# Substitutions in a minibinder against L-threonylcarbamoyladenylate synthase

The target was L-threonylcarbamoyladenylate synthase from an unclassified Cenarchaeum, or possibly one domain of it.

Target sequence: MKRMEGVSCSDVNIDLAARMVQQGSVIVFPTDTVYGIGCDPYNRDGIQRIYDIKGRSRSKPLPVLAKSIDIIQQMAIITDNARRLAERFWPGPLTVILHMRRDGPTHLSHNNKIAVRIPDGACIKKLLDRCDCIVGSSANISGRGSSKTLQDIDVPCDMAIDGGVIPSVGESSIVDATGDNMVVLRQGAISGEYIQY

Starting minibinder, 82 residues: SRNFDGWTPREARAEMRRIERRVRRPDARVRELMGMQPAVAAAPLSRRRKARENNQGQAQILPKLRMMLELNRQLDRLARLL

Backbone model:
Amino acid sequence: MKRMEGVSCSDVNIDLAARMVQQGSVIVFPTDTVYGIGCDPYNRDGIQRIYDIKGRSRSKPLPVLAKSIDIIQQMAIITDNARRLAERFWPGPLTVILHMRRDGPTHLSHNNKIAVRIPDGACIKKLLDRCDCIVGSSANISGRGSSKTLQDIDVPCDMAIDGGVIPSVGESSIVDATGDNMVVLRQGAISGEYIQY
Amino acid sequence: SRNFDGWTPREARAEMRRIERRVRRPDARVRELMGMQPAVAAAPLSRRRKARENNQGQAQILPKLRMMLELNRQLDRLARLL
């Protein structure tokens, strides 16, 4: 298997990655859960390229990793339930689905919803310090497993950041917090029982 | 993409210094974009959307960024020889 060459998570390489994201490039990067593939959430061509790379249905939104709740608030409507989840679990391995604001990244929307997370990893935090937010889907062809090492990545990209082996139990949990009741859509790193109580 | 197999640590160090001088002195346009911003972090997301659209219509900086990426890869390869 042909392996992609990554660069270290140094400040110089992270500066370069952020500039490439700004220019519409598709980047593979480590997170606190699994390796992610992403681009600028506001770049239509980059987003389409990620859907094509992954073979992913356009009905499945790509999650956005964000630096802070203030950044998320510019893209999404934060419900009282979502604020409580953020206080408990963010930064961390919980993805929350919210209604997208009018100024949100429209090319990621499905049914006016957006999936967001504040990740807890040193490398991704440095990247988000530069670009505020980035698409962060798992770096794999849809229907195949996610990867915790760069050596196992099976998708193309313009730049790869090598953060070594990610010491996580797996992908984030996903909860829909758009309604009055939270709905657990995926039990990942946080059990559905714990999310709900 | 350059392969440094068989290089001595002395040769690797010399080449790393040469590459680092290039990285520290990119042309003025790339330096302007890489060194002037964290303006992305300081501006509302909607304004950054408009600015990104304008930059894509005005400038071709991706080849310079790809060159910087290749130089950083070469630094990483050379560092393994030390």

The site centred on a target helix, where Leu16 and Met20 formed a hydrophobic patch with Met159 from a strand. Around it lay the polar Asn13, Arg19, Gln22 and Gln23 and an N-terminal loop carrying Glu5 and Ser8. The binder covered the patch mainly with helix 2 and also reached the target's Tyr42, Gln74 and Asp132. All structures and binding outcomes here were computed, and none was measured experimentally.

## Step 1: Arg73Ala and Asp76Asn

Both substitutions fell in the binder's helix 2, where Arg73 rested against target Glu5, and Asp76 grazed target Gly6, Val7, Ser8 and Asn13. In the prediction, the variant looked like a far worse binder than the running best, the starting design, and was dropped. It could not be placed confidently on the target. Removing two charges beside the target's loop may have unsettled it, but neither substitution could be singled out.

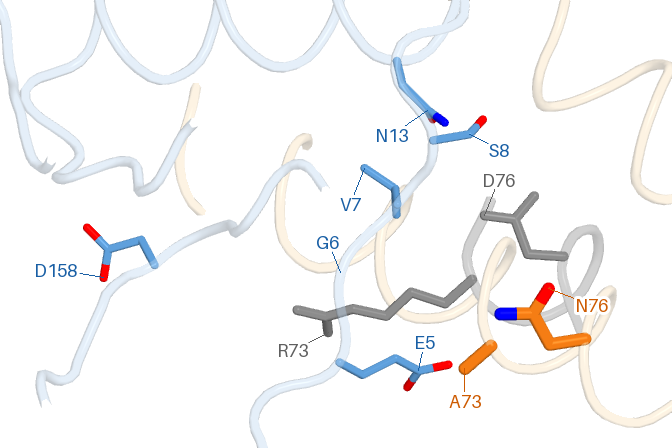
Arg73Ala and Asp76Asn are overlaid on the earlier pose near target Glu5, Ser8 and Asn13, with old side chains gray, new ones orange and target residues blue. The close-ups each come from a single predicted structure, whose polar contacts are dashed; the description keeps to bonds found in a majority of the models.

## Step 2: Leu69Lys

Leu69, in the binder's helix 2, lay against target Leu16 and Met159. For this binder, Leu69Lys was predicted to hinder binding severely, so leucine stayed. No reliable arrangement of the complex emerged. Lysine probably put a charge into the hydrophobic patch, where shedding its surrounding water would be costly.

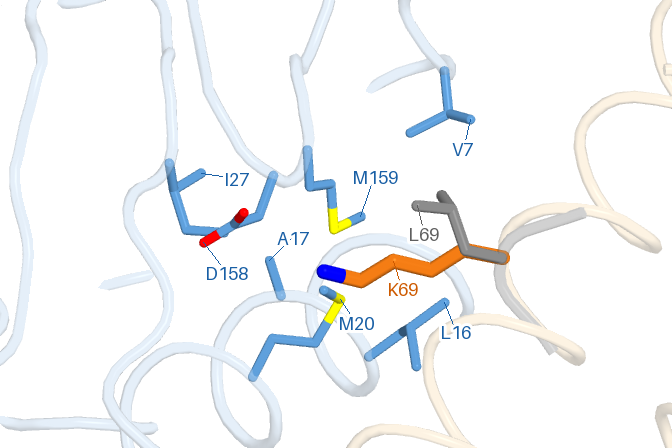
Leu69Lys is overlaid on the earlier pose among target Leu16, Met20 and Met159.

## Step 3: Thr8Ser and Lys64Leu

Neither Thr8, in a binder loop, nor Lys64, in helix 2, had a lasting contact with the target. Were the binder to take on both substitutions, the expected result would be a large improvement in binding, and this variant became the running best.

The new residues also stayed clear of the target, but the binder shifted. Its Asp27 formed a salt bridge with target Arg19, its Arg31 came near that same positive charge, and its Gln58 hydrogen-bonded to the backbone of target Gln23. The benefit was presumably indirect and could not be assigned to either substitution.

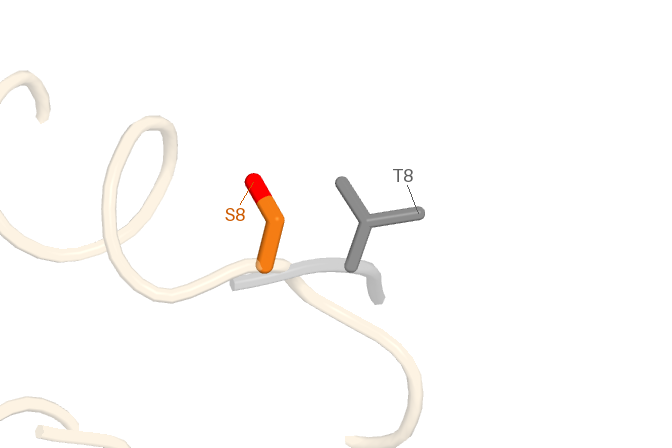
Thr8Ser is shown, with no target residue close enough to draw.

## Step 4: Gln58Arg

The binder's Gln58, in helix 2, leaned on target Gln23 and hydrogen-bonded to its backbone. With Gln58Arg, predicted binding persisted essentially unchanged relative to the running best, and the substitution was not kept. Arginine only brushed target Gln23 and Asn43, suggesting that the hydrogen bond was dispensable here.

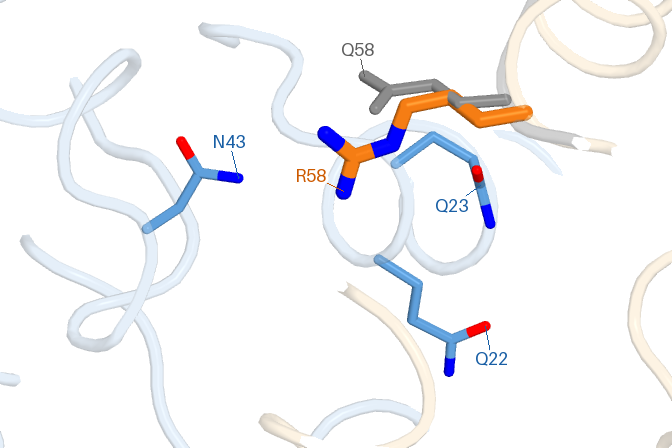
Gln58Arg is shown beside target Gln22, Gln23 and Asn43.

## Step 5: Glu32Val

Glu32 sat in the binder's helix 1 without a regular target partner. The Glu32Val variant was modelled as a much worse binder than the running best and was set aside. Valine found no partner either, but binder Asp27 and Arg31 left target Arg19, and binder Gln58 lost its bond to target Gln23. Contacts at position 32 did not explain the loss.

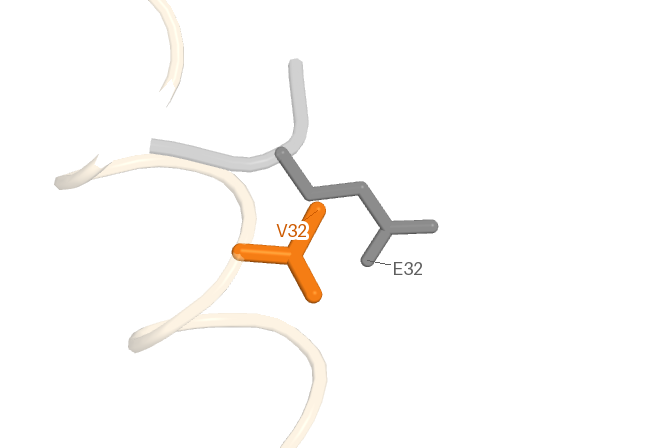
Glu32Val is shown, with no target residue within drawing range.

## Step 6: Glu32Val, Ala39Arg, Gln58Arg and Met67Glu

Of these binder residues, only Gln58 engaged the target, at Gln23. Glu32 and Ala39 in helix 1 and Met67 in helix 2 made no consistent contact. Together, the substitutions were predicted to help binding, and all four were carried forward.

Arg58 kept glutamine's packing and backbone bond, while the other three remained off the interface. Binder Gln37 gained a hydrogen bond to target Gln23, and binder Arg73 one to the backbone of target Glu5, while binder Leu45 left target Met75. No single substitution could take the credit. Glu32Val had been very harmful alone, so its effect apparently depended on the surrounding sequence.

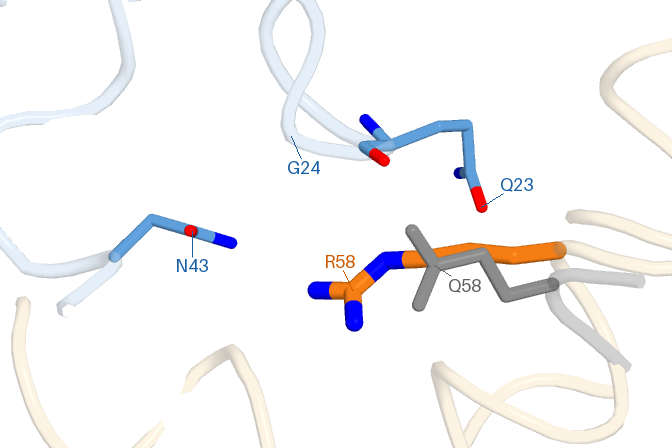
Gln58Arg is shown with target Gln23, Gly24 and Asn43.

## Step 7: Asn54Asp and Asn72Leu

In the binder's helix 2, Asn54 had no stable contact, and Asn72 hydrogen-bonded to target Asn13. Were the binder to adopt this pair, the computed result would be no real change in binding, so the running best stood. Leu72 nestled against target Val12, Asn13 and Leu16, while binder Arg73 lost its bond to target Glu5. Added hydrophobic packing may have offset the lost hydrogen bonds.

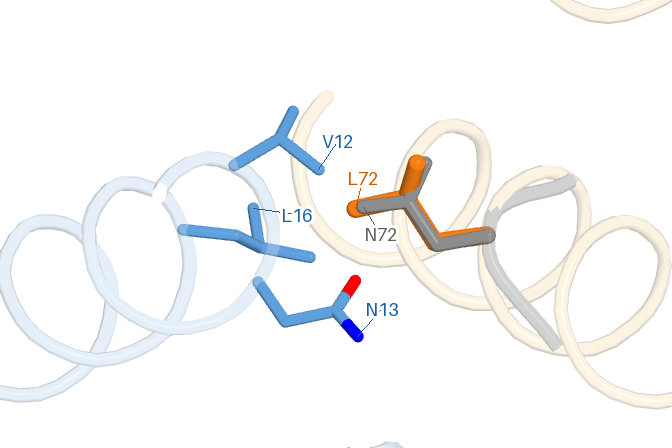
Asn72Leu is shown against target Val12, Asn13 and Leu16.

## Step 8: Ala43Arg, Leu45Asp, Arg49Gln and Asp76Glu

In the loop between the binder's helices, Ala43 was unengaged and Leu45 touched target Tyr42 and Gln74. In helix 2, Arg49 paired with target Asp40 and touched Tyr42, while Asp76 now hydrogen-bonded to target Ser8 and Asn13. Relative to the running best, predicted binding held about level, and the set was not adopted.

The pose shifted, positions 45 and 49 lost their contacts, and binder Arg48 lost its salt bridge to target Asp132. Glu76 preserved the hydrogen bonds and added packing against target Val7. The area around target Tyr42 therefore seemed to contribute little.

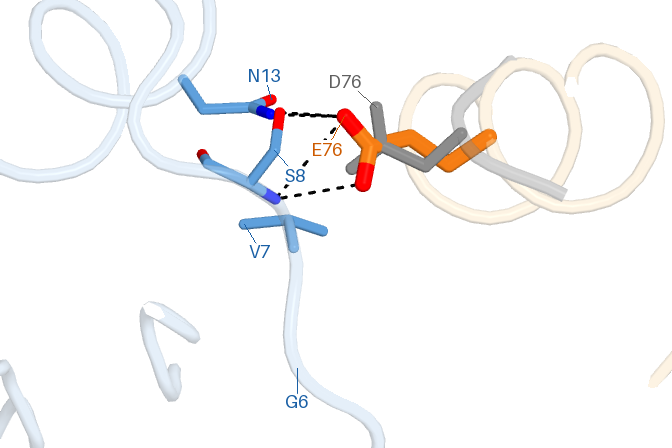
Asp76Glu is shown beside target Gly6, Val7, Ser8 and Asn13.

## Step 9: Arg73Thr

Binder Arg73 lay along target Glu5 and hydrogen-bonded to its backbone. In the prediction, the Arg73Thr variant looked like neither a better nor a worse binder than the running best, which was retained. Threonine still touched Glu5, and binder Asp76 gained contact with target Val7. Arginine's charge and hydrogen bond were apparently not essential.

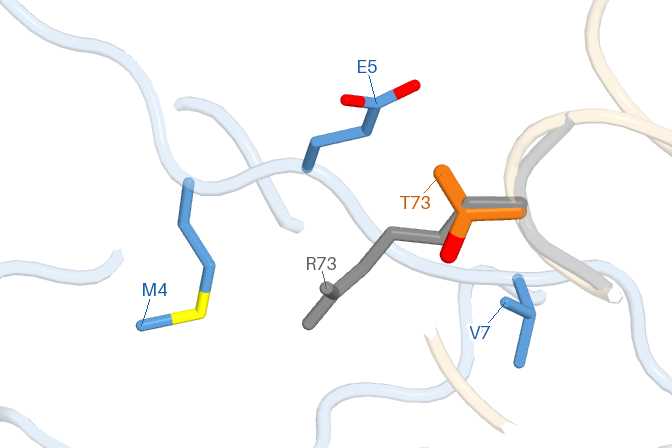
Arg73Thr is shown near target Met4, Glu5 and Val7.

## Step 10: Asp27Glu, Val30Leu, Ala43Glu and Leu69Ile

In the binder's helix 1, Asp27 formed a salt bridge with target Arg19, which Val30 grazed. Loop residue Ala43 had no partner, and Leu69 met target Leu16 and Met159. This combination was predicted to hinder binding and was discarded.

Glu27 kept the bridge, Leu30 still grazed Arg19, and Ile69 added target Met20 to leucine's contacts. However, binder Leu65 lost target Leu16, and binder Met34 lost target Gln22. Even conservative changes of shape may have disturbed neighbouring packing, though the responsible substitution was not isolated.

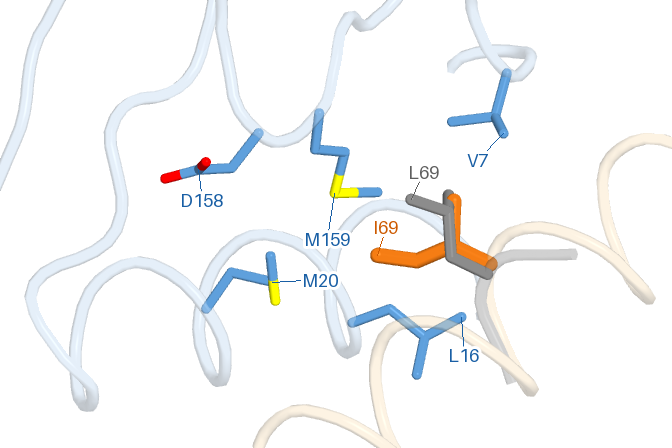
Leu69Ile is shown among target Leu16, Met20 and Met159.

## Step 11: Arg73His

This substitution again replaced the binder arginine that bonded to the backbone of target Glu5. Were the binder to take on Arg73His, no appreciable change in binding would be expected, and arginine stayed. Histidine lay against target Glu5, Gly6 and Val7. The pose moved, bringing binder Pro44 and Arg47 onto target Tyr42 in place of Arg49 and breaking the salt bridge to target Asp132. Gains and losses plausibly cancelled.

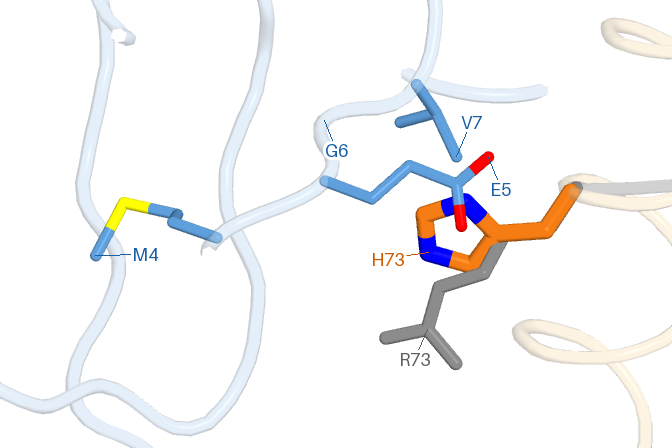
Arg73His is shown with target Met4, Glu5, Gly6 and Val7.

## Step 12: Val30Gly, Arg31Asp, Pro44His and Leu45Ile

Binder Val30 and Arg31 sat near target Arg19. In the binder's loop, Pro44 skimmed target Gln74, and Leu45 touched target Tyr42 and Gln74. Relative to the running best, predicted binding deteriorated sharply, and the set was rejected. No dependable pose remained to interpret. Although aspartate might have attracted Arg19, glycine tends to destabilize helices and could have loosened helix 1; any of the four might have contributed.

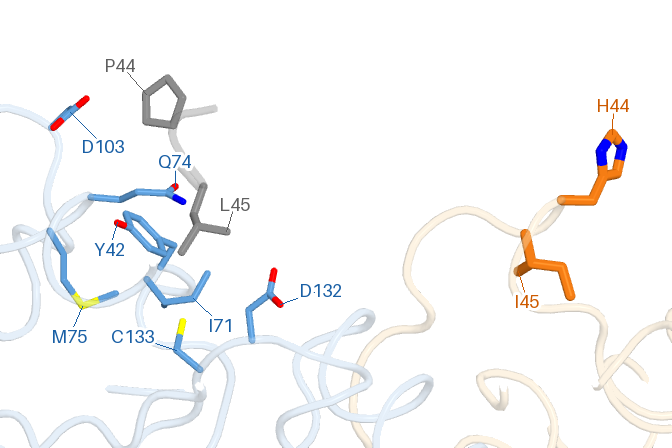
Pro44His and Leu45Ile are overlaid on the earlier pose near target Tyr42, Gln74 and Met75.

## Step 13: Asp27Lys and Asp76Gln

Binder Asp27 paired with target Arg19, and binder Asp76 hydrogen-bonded to target Ser8 and Asn13. The variant was modelled as a far worse binder than the running best, so both aspartates stayed.

Lys27 made no lasting contact, probably because Arg19 repelled it. Gln76 touched target Val7 and bonded to the backbone of Gly6 and Ser8, but lost the Ser8 and Asn13 side chains. Binder Gln37 and Arg73 also lost hydrogen bonds. Either acid, or both, may have mattered.

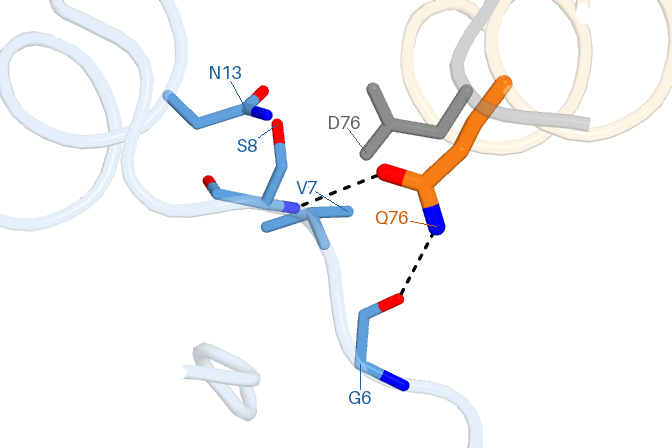
Asp76Gln is shown beside target Gly6, Val7, Ser8 and Asn13.

## Step 14: Gly57Leu

Gly57 lay in the binder's helix 2 with no regular target contact. For this binder, Gly57Leu was predicted to help binding, and it joined the running best. Leucine did not engage the target either, and binder Arg48 and Arg49 lost their respective contacts with target Asp132 and Tyr42. Leucine favors helices much more than glycine does, so it may have steadied the main binding helix.

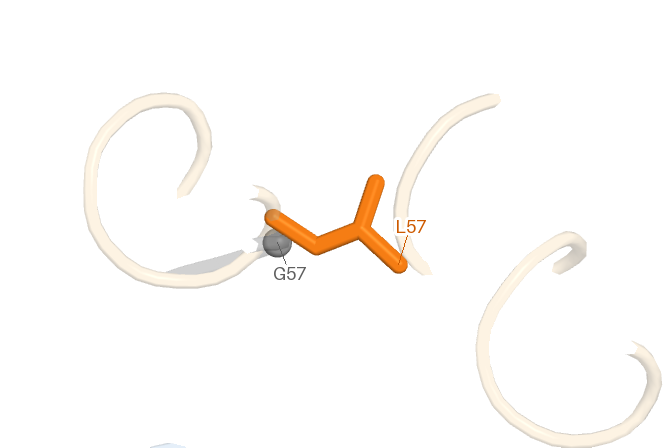
Gly57Leu is shown, with no target residue near enough to include.

## Step 15: Asp27Trp and Val30Tyr

Both binder positions faced target Arg19, Asp27 through its salt bridge and Val30 through a glancing contact. Were the binder to take on both aromatic residues, the predicted result would be a large loss of binding, so neither was kept.

Both rings lay against Arg19, and Tyr30 hydrogen-bonded to it, but the salt bridge was gone and binder Met34 lost target Arg19 and Gln22. The bulky pair may have crowded out methionine without replacing the charge attraction.

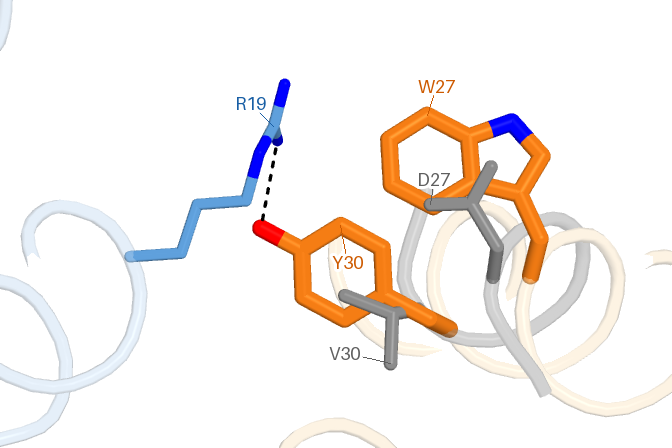
Asp27Trp and Val30Tyr are shown with target Arg19.

## Step 16: Val30Asn and Arg73His

Binder Val30 lightly touched target Arg19, while binder Arg73 bonded to the backbone of target Glu5. Computed binding stayed about the same relative to the running best, and the pair was not carried forward. Asn30 hydrogen-bonded to Arg19, and His73 rested on target Glu5, Gly6 and Val7. An exposed hydrogen bond competes with water, which may explain why the new one brought no evident gain.

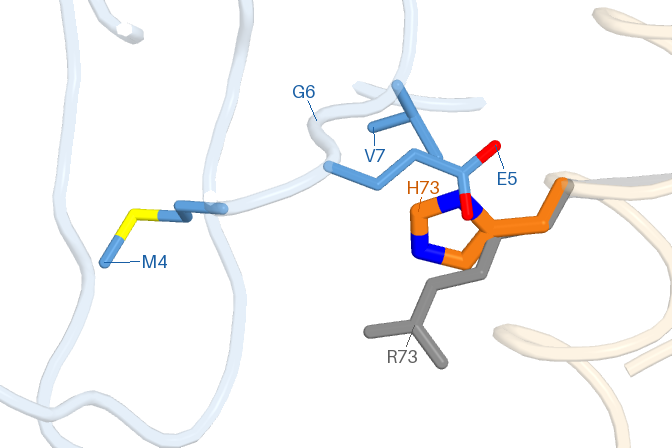
Arg73His is shown alongside target Met4, Glu5, Gly6 and Val7.

## Step 17: Arg77Met

Arg77, in the binder's helix 2, formed a salt bridge with target Glu5. As modelled, the Arg77Met variant looked like neither a better nor a worse binder than the running best, and it was not retained. Methionine found no partner and binder Arg73 also let go of Glu5, while binder Leu69 gained target Val7. The Glu5 contacts were probably minor or readily compensated.

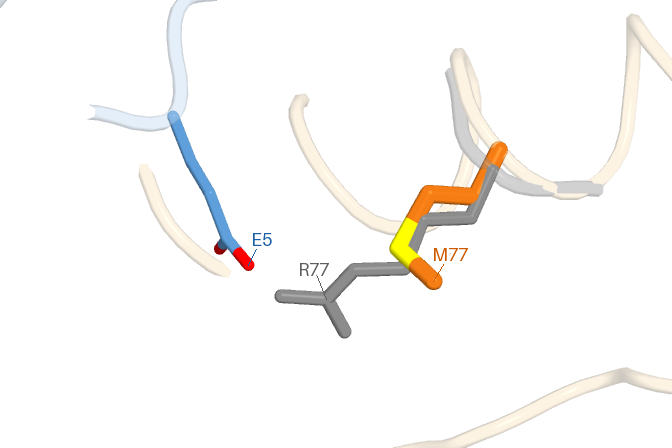
Arg77Met is shown near target Glu5.

## What this target wants from a binder

The best design came from step 14 and was predicted, with a confident interface, to bind far better than the start. It carried Thr8Ser, Glu32Val, Ala39Arg, Gly57Leu, Gln58Arg, Lys64Leu and Met67Glu.

Final sequence: SRNFDGWSPREARAEMRRIERRVRRPDARVRVLMGMQPRVAAAPLSRRRKARENNQLRAQILPLLREMLELNRQLDRLARLL

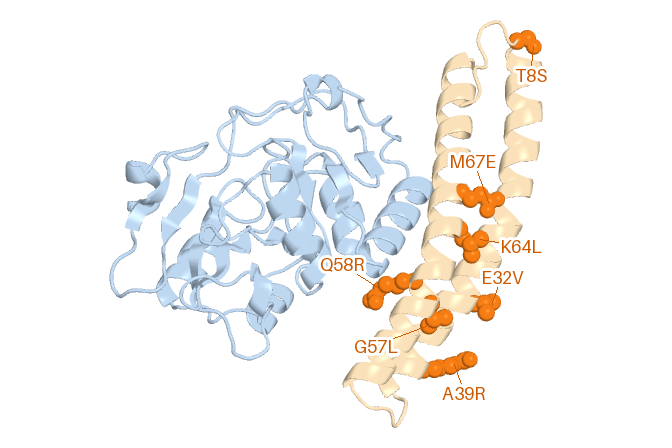
The final complex is shown with the target pale blue, the binder pale orange and side chains that differ from the start as orange spheres.

The predictions favored a hydrophobic face of binder Leu65, Met68 and Leu69 over target Leu16, Met20 and Met159. Beside it, binder Met34 met target Arg19 and Gln22, while binder Gln37, Arg58, Ile61 and Leu62 gathered around target Gln23. They also appeared to favor acids at binder position 27, facing target Arg19, and position 76, facing target Ser8 and Asn13, although neither was changed alone.

Binder positions 72, 73 and 77 tolerated substitutions, as did the contacts around target Tyr42. Only one retained substitution touched the target, so support away from the interface, such as leucine at 57, seemed to matter. The predictions disfavored lysine at 69, along with combinations that removed either acid or placed glycine or large aromatic rings opposite target Arg19.